# Minibinder substitutions at the HypC interface

A leucine near the N-terminus of Methanocella HypC, a hydrogenase expression/formation protein, marked this site: aromatic and aliphatic side chains of the starting 77-residue minibinder gathered around it. The rest of the site spread across nearby strands and loops and along the target's C-terminal helical stretch.

Target sequence: MCLAVLAQLKEIKEGNIAVADFGGLTQEVRLDLLEEPKIDDWVLVHTGFAIQVVDEKEAMEMKKVLDEVAAINEEMDNART

Starting binder: PSPAERVVAELFGDLLHISKPAREFGRAFLRAARSDDLALRRRIFELYRRAFPGSDEVFPSFAEFDRFLERIRRAMQ

The predicted pose of the binder on its target:
């Protein structure tokens, strides 16, 4: 099973490498599969590679979903025994 | 990691270490697996499918997802 995860490119480095933000944590990713990666692009990352650019509208919908699941977890954490 | 957490890691892999969204879904899967609340399980499934492109190929329907949650629940014993 393989999942791709949303990240935002924060820095483009030489050698087809970028620093990507995965929600407050950053890690380097490979850009070899993208044609014209730019800073602030939203990308899907799989196994250390940015595999496609996601447009901003789609990225914001995905982020909204992520915020919803975090809220569910917080509600359940607040439900004390 | 616990046996249940290892089952979750089969799906998310190293993403649990670098991606807060993946960790949040991992926590939600553990909670849904512990619950007999079908509405919660269905809600988490719908959110997961919207957050991870290609996830419908991993779990084509709720039934496959629910079987994965049952694997997690059994691992909690």
């Amino acid at each position: 099973m393989c999942l791709a995860v949303l990240a935002q490119l924060k820095e483009i480095k030489e050698g087809n490498i970028a620093v990507a933000d995965f929600g407050g944590l950053t890690q380097e990713v490979r850009l070899d599969l993208l044609e014209e990666p730019k800073i602030d692009d939203w990308v899907l990352v799989h196994t250390g590679f940015a595999i496609q650019v996601v447009d901003e509208k789609e990225a914001m919908e995905m982020k909204k979903v992520l915020d919803e699941v975090a809220a569910i977890n917080e509600e359940m954490d607040n439900a004390r025994t | 990691p616990s046996p249940a957490e290892r089952v979750v890691a089969e799906l998310f892999g190293d993403l649990l270490h670098i991606s807060k969204p993946a960790r949040e879904f991992g926590r939600a899967f553990l909670r849904a697996a512990r619950s007999d609340d079908l509405a919660l399980r269905r809600r988490i499934f719908e959110l997961y499918r919207r957050a991870f492109p290609g996830s419908d190929e991993v779990f084509p329907s709720f039934a496959e997802f629910d079987r994965f949650l049952e694997r997690i629940r059994r691992a909690m014993q």

All structures and effects on binding came from a computational model, and none was measured. Each round made one substitution in the current lead, the best design up to that point, and was judged against it.

## The loop after helix 4 and the helical contacts

In round 1, the predicted affinity of the P53F variant held steady. Binder P53, in the loop after helix 4, had rested against target L44 and M62. Phenylalanine kept the first contact, lost the second, and added packing and a backbone hydrogen bond with target A4. The exchange appeared even, and proline was retained.

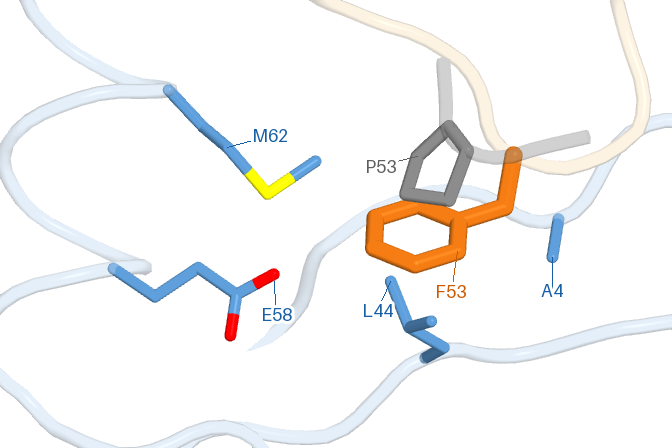
P53F beside target A4, L44, E58 and M62, with the old side chain in gray, the new one in orange and target residues in blue. In every panel, a dashed line is a polar contact in that particular model; the description keeps to bonds found in a majority of the models.

Variant E24P, in round 2, was modelled as a severely compromised binder and was dropped. Binder E24, in helix 3, had touched target A70 and made both backbone and side-chain hydrogen bonds to target N73. The variant could not be placed reliably on the target. Proline lacks an amide hydrogen and may have distorted the helix.

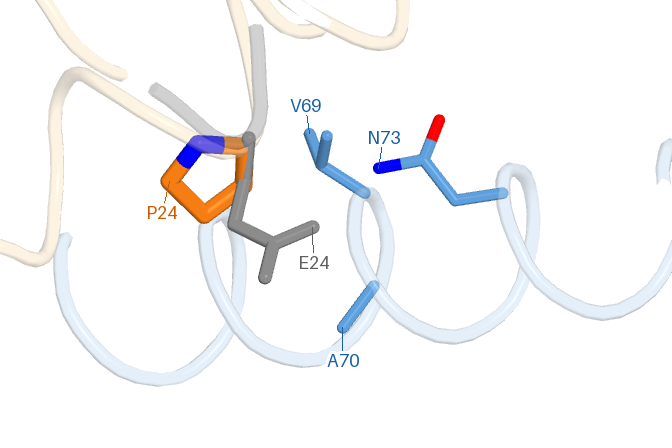
E24P with target V69, A70 and N73.

In round 3, L15I made no appreciable difference to predicted binding. Both side chains at this helix 2 position lay against target V5, suggesting that either branched hydrocarbon could cover the valine. Leucine stayed.

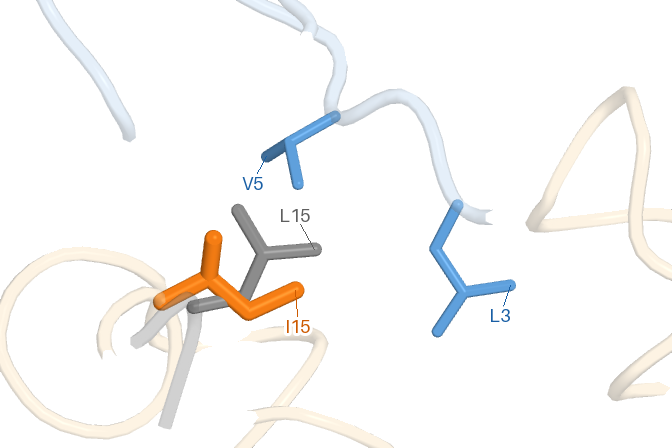
L15I with target L3 and V5.

For the A51Q variant in round 4, computed affinity improved greatly. Alanine in helix 4 had touched target V65, whereas the longer, polar glutamine hydrogen-bonded to the backbone of target L66. Binder K20 also gained a backbone hydrogen bond with target F22 and packing against target G23 and L66. Meanwhile, binder F25 left target L66, and binder R31 lost its hydrogen bond to target N73. The benefit may therefore have included a wider resettling of the interface. This variant became the current lead.

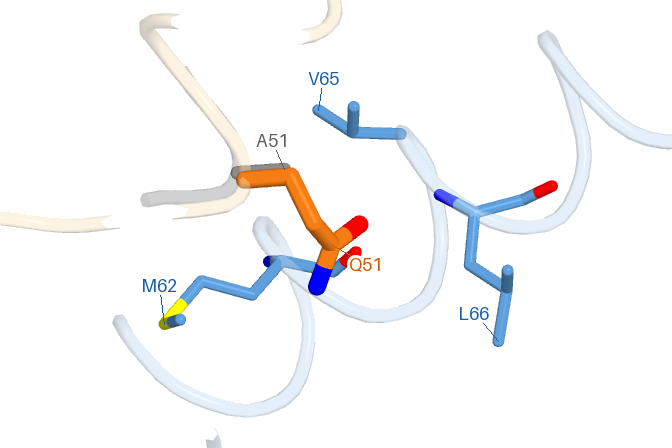
A51Q with target M62, V65 and L66.

## The front of helix 3

Round 5's variant, K20Y, behaved as a poorer binder in the model and was set aside. Tyrosine preserved the backbone bond to target F22 and the packing with target G23 and L66, while binder V58 gained contact with target M1. These contacts did not explain the decline, though lysine's charge or flexibility may have mattered.

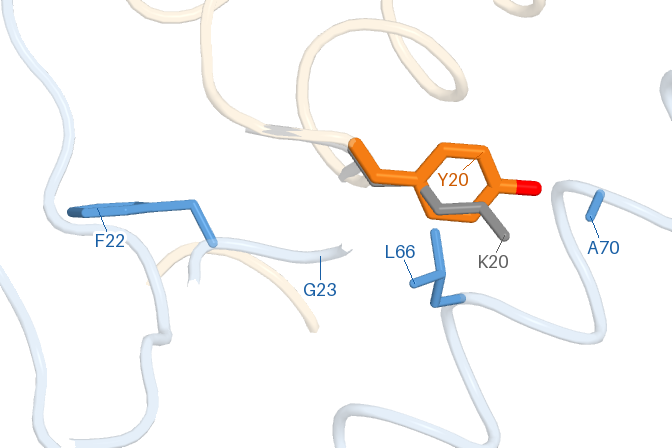
K20Y with target F22, G23, L66 and A70.

In round 6, F25R made predicted binding much weaker. Binder F25 had lain against target V69, and with arginine no dependable binding arrangement emerged. Pressing a long, charged side chain onto that nonpolar surface was probably costly. Phenylalanine was kept.

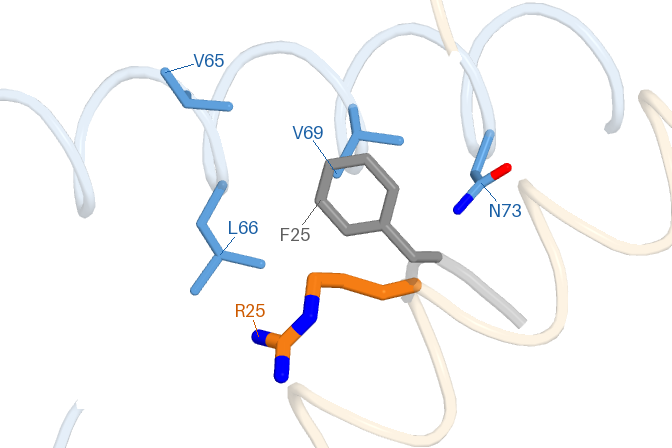
F25R laid onto the earlier design's pose, with target V65, L66, V69 and N73.

## Around the target's N-terminus and L66

For E57V, in round 7, expected affinity was essentially unchanged. The binder's loop glutamate had only grazed target M1, and valine found no lasting partner, so the position seemed peripheral. The substitution was not carried forward.

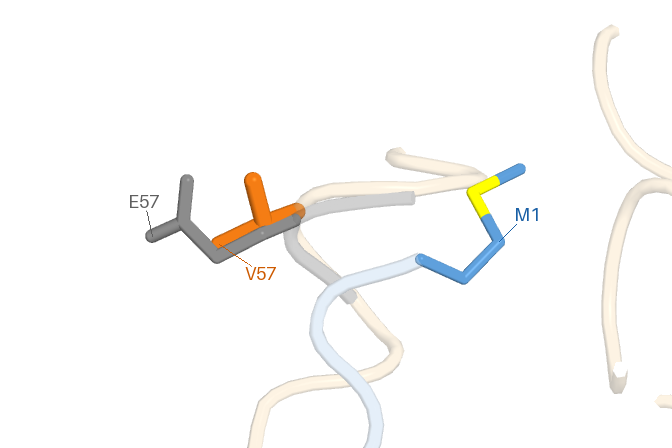
E57V with target M1.

Variant L15G, in round 8, was predicted to be a far poorer binder and was discarded. With no side chain, glycine gave up leucine's contact with target V5. Binder F52 also came away from that valine, and binder I18 from target Q27. A hydrogen bond from binder R31 to target N73 and a salt bridge from binder R50 to target E61 did not compensate. Read alongside L15I, this suggested a need for hydrophobic bulk.

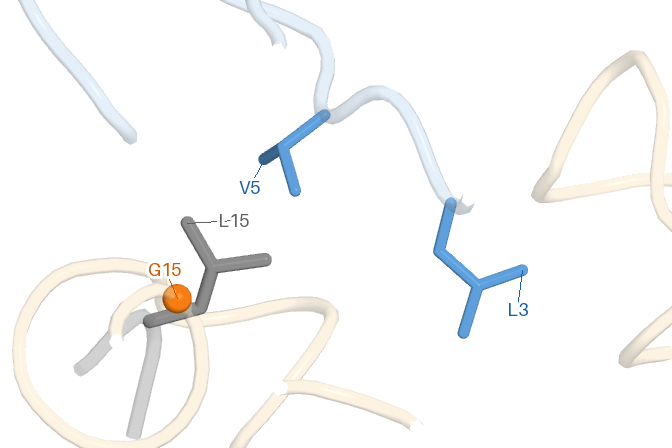
L15G with target L3 and V5.

In round 9, P21A made modelled binding stronger. Proline and alanine, early in helix 3, both met target L66, and the only other change was lost packing between binder R31 and target N73. The contacts left the gain unexplained, although alanine may have suited the helix better. The current lead now carried P21A/A51Q.

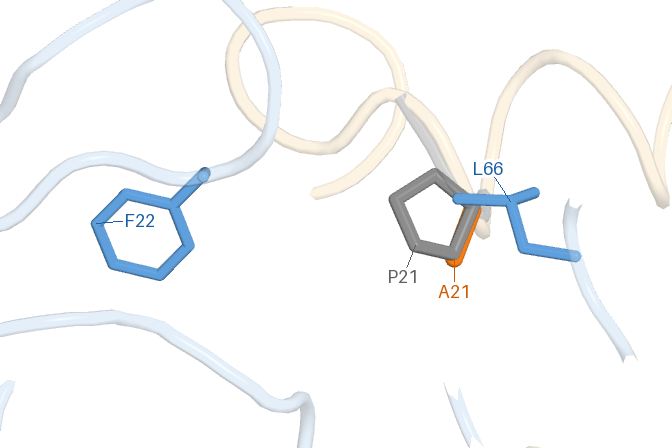
P21A with target F22 and L66.

For the F52M variant in round 10, predicted affinity declined sharply. Binder F52, just after helix 4, had spanned target L3 and V5, but methionine reached only the leucine. Binder Q51 traded its hydrogen bond to target L66 for packing on target M62 and V65, and binder P53 gained a backbone bond with target A4. A flexible chain apparently could not replace the broad ring, which was retained.

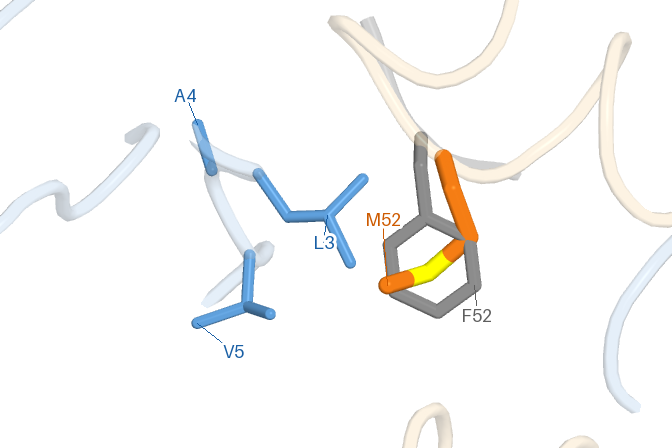
F52M with target L3, A4 and V5.

## Along the target's helical face

Variant F25H, in round 11, was modelled as equivalent to the current lead and was not adopted. Histidine maintained the contact with target V69, while binder Q51 added a hydrogen bond to the backbone of target M62 and packing on target V65. Given the arginine result, a flat, largely neutral ring seemed to be what suited this position.

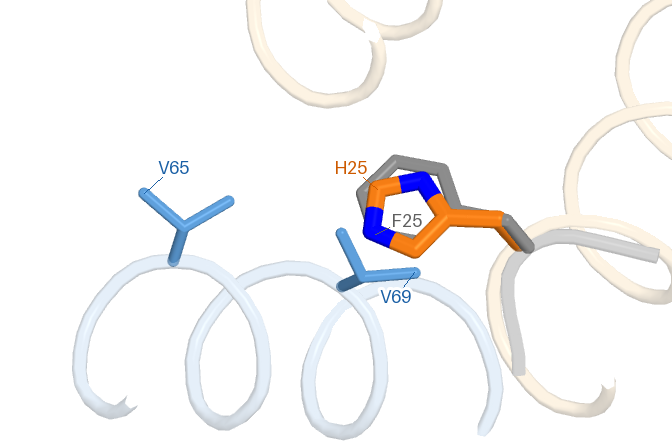
F25H with target V65 and V69.

In round 12, L40M left computed binding about the same. This helix 4 side chain moved from target M76 to target I72, exchanging one hydrophobic partner for another of apparently similar value. Leucine remained.

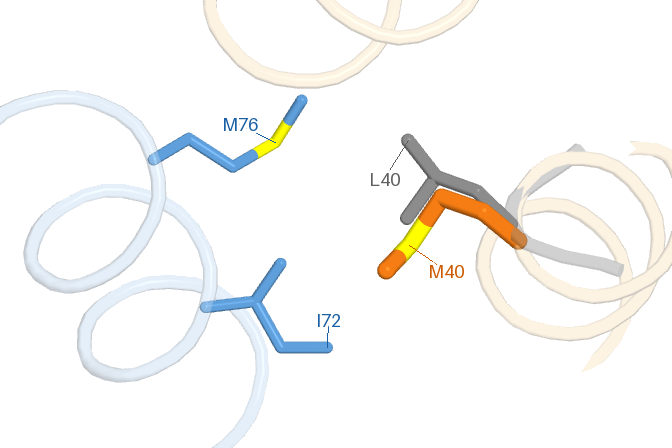
L40M with target I72 and M76.

For R31N, in round 13, predicted affinity improved. Arginine in helix 3 had touched target M76 and formed a salt bridge with target D77. Asparagine kept the packing and replaced the bridge with a hydrogen bond to target N73. The short amide may have fitted better here, even though binder I44 lost contact with target I72 and binder P53 with target M62. The current lead became P21A/R31N/A51Q.

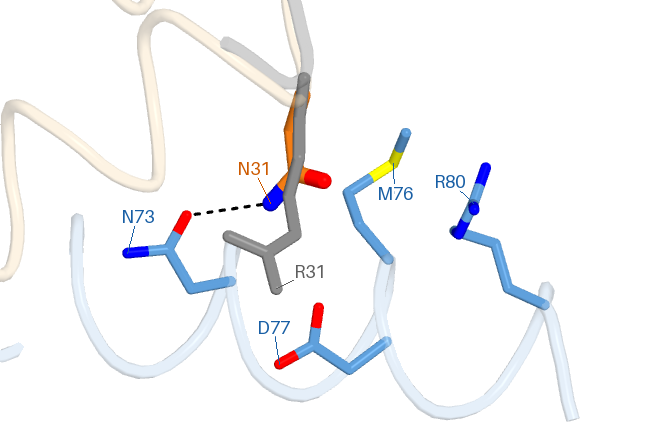
R31N with target N73, M76, D77 and R80.

## The target's L3/V5 patch and the surface around A70

Variant F52E, in round 14, behaved as a heavily compromised binder in the prediction and was rejected. Where phenylalanine had covered target L3 and V5, glutamate merely brushed target L3 and A4. Binder L11 lost target L3, binder I18 lost target F22, and binder Q51 again exchanged its hydrogen bond for packing on target M62 and V65. A carboxylate was presumably a poor match for this greasy patch.

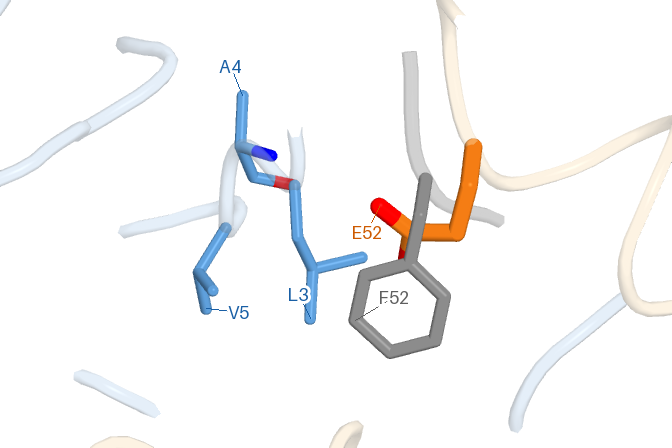
F52E with target L3, A4 and V5.

In round 15, E24L made little difference to expected binding and was not kept. Leucine preserved glutamate's packing on target L66 and A70 and the backbone bond to target N73, losing the side-chain bond. Binder F25 added contacts with target V65 and L66, while binder Q51 touched target M62 and lost its bond to target L66. Glutamate's own hydrogen bond thus looked replaceable.

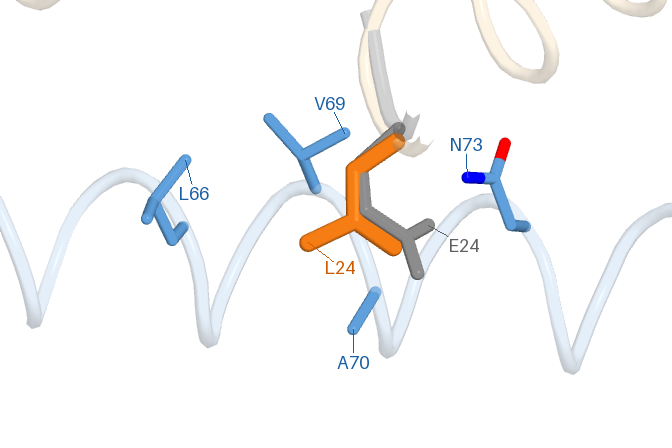
E24L with target L66, V69, A70 and N73.

For the F52L variant in round 16, computed affinity fell steeply, so phenylalanine stayed. Leucine still touched target L3 and V5, and binder Y48 gained contact with target L3, so simply reaching the patch was not enough. Binder Q51 swapped its bond to target L66 for contact with target M62, but that had also happened without penalty in E24L. Across the substitutions at position 52, loss of the ring's size and shape was the likeliest common cause.

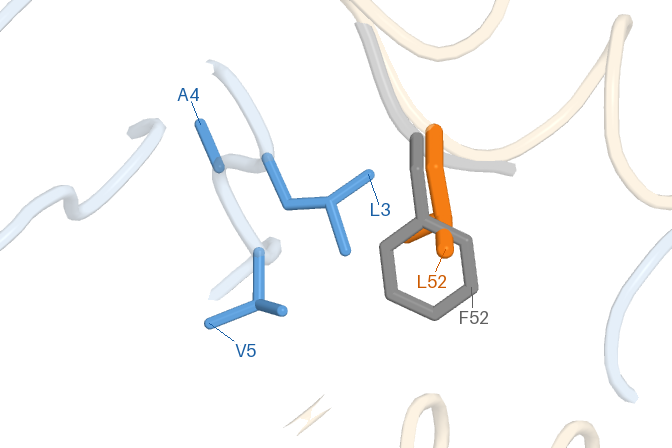
F52L with target L3, A4 and V5.

Variant E24Y, in round 17, was predicted to bind on a par with the current lead and did not replace it. Tyrosine held the packing on target L66 and A70 and the backbone bond to target N73, without glutamate's side-chain bond. Binder F25 gained target L66, and binder Q51 again gave up its hydrogen bond and met target M62. With leucine and tyrosine tolerated but proline not, position 24 appeared to depend mainly on its backbone.

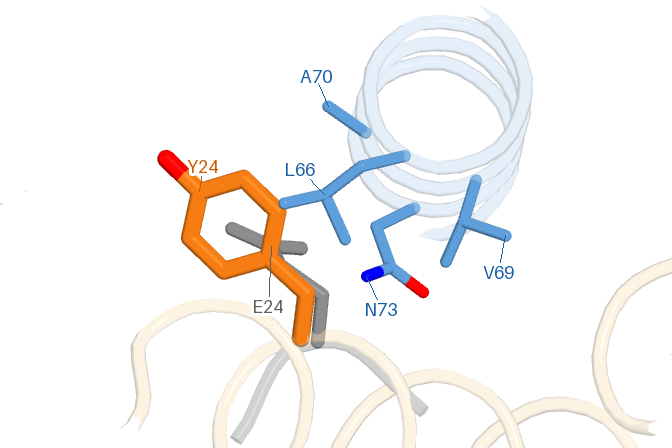
E24Y with target L66, V69, A70 and N73.

## The whole interface

The best design overall was P21A/R31N/A51Q, which had a confidently modelled interface and was predicted to bind far better than the start.

Final binder: PSPAERVVAELFGDLLHISKAAREFGRAFLNAARSDDLALRRRIFELYRRQFPGSDEVFPSFAEFDRFLERIRRAMQ

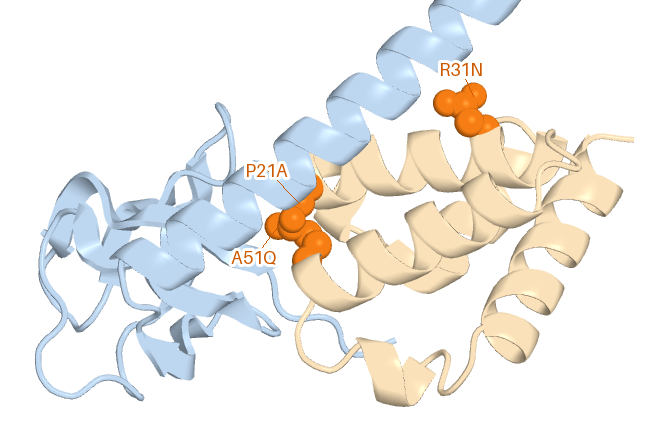
The final complex, with the target in pale blue, the binder in pale orange and the side chains from P21A/R31N/A51Q as orange spheres.

At the target's L3/V5 patch, the predictions favored phenylalanine at binder position 52 and a branched hydrophobic residue, leucine or isoleucine, at 15. Along the target's helical face, they favored glutamine at binder position 51 near the backbone of target L66, alanine at 21 against the same residue, and asparagine at 31 beside target N73. They also favored a ring, phenylalanine or histidine, at binder position 25 over target V69, and lysine over tyrosine at 20.

Binder positions 40, 53 and 57 each tolerated the one alternative tried, and 24 accepted leucine or tyrosine. The predictions argued against proline at binder position 24, glycine at 15, arginine at 25, and methionine, glutamate or even leucine in place of the ring at 52.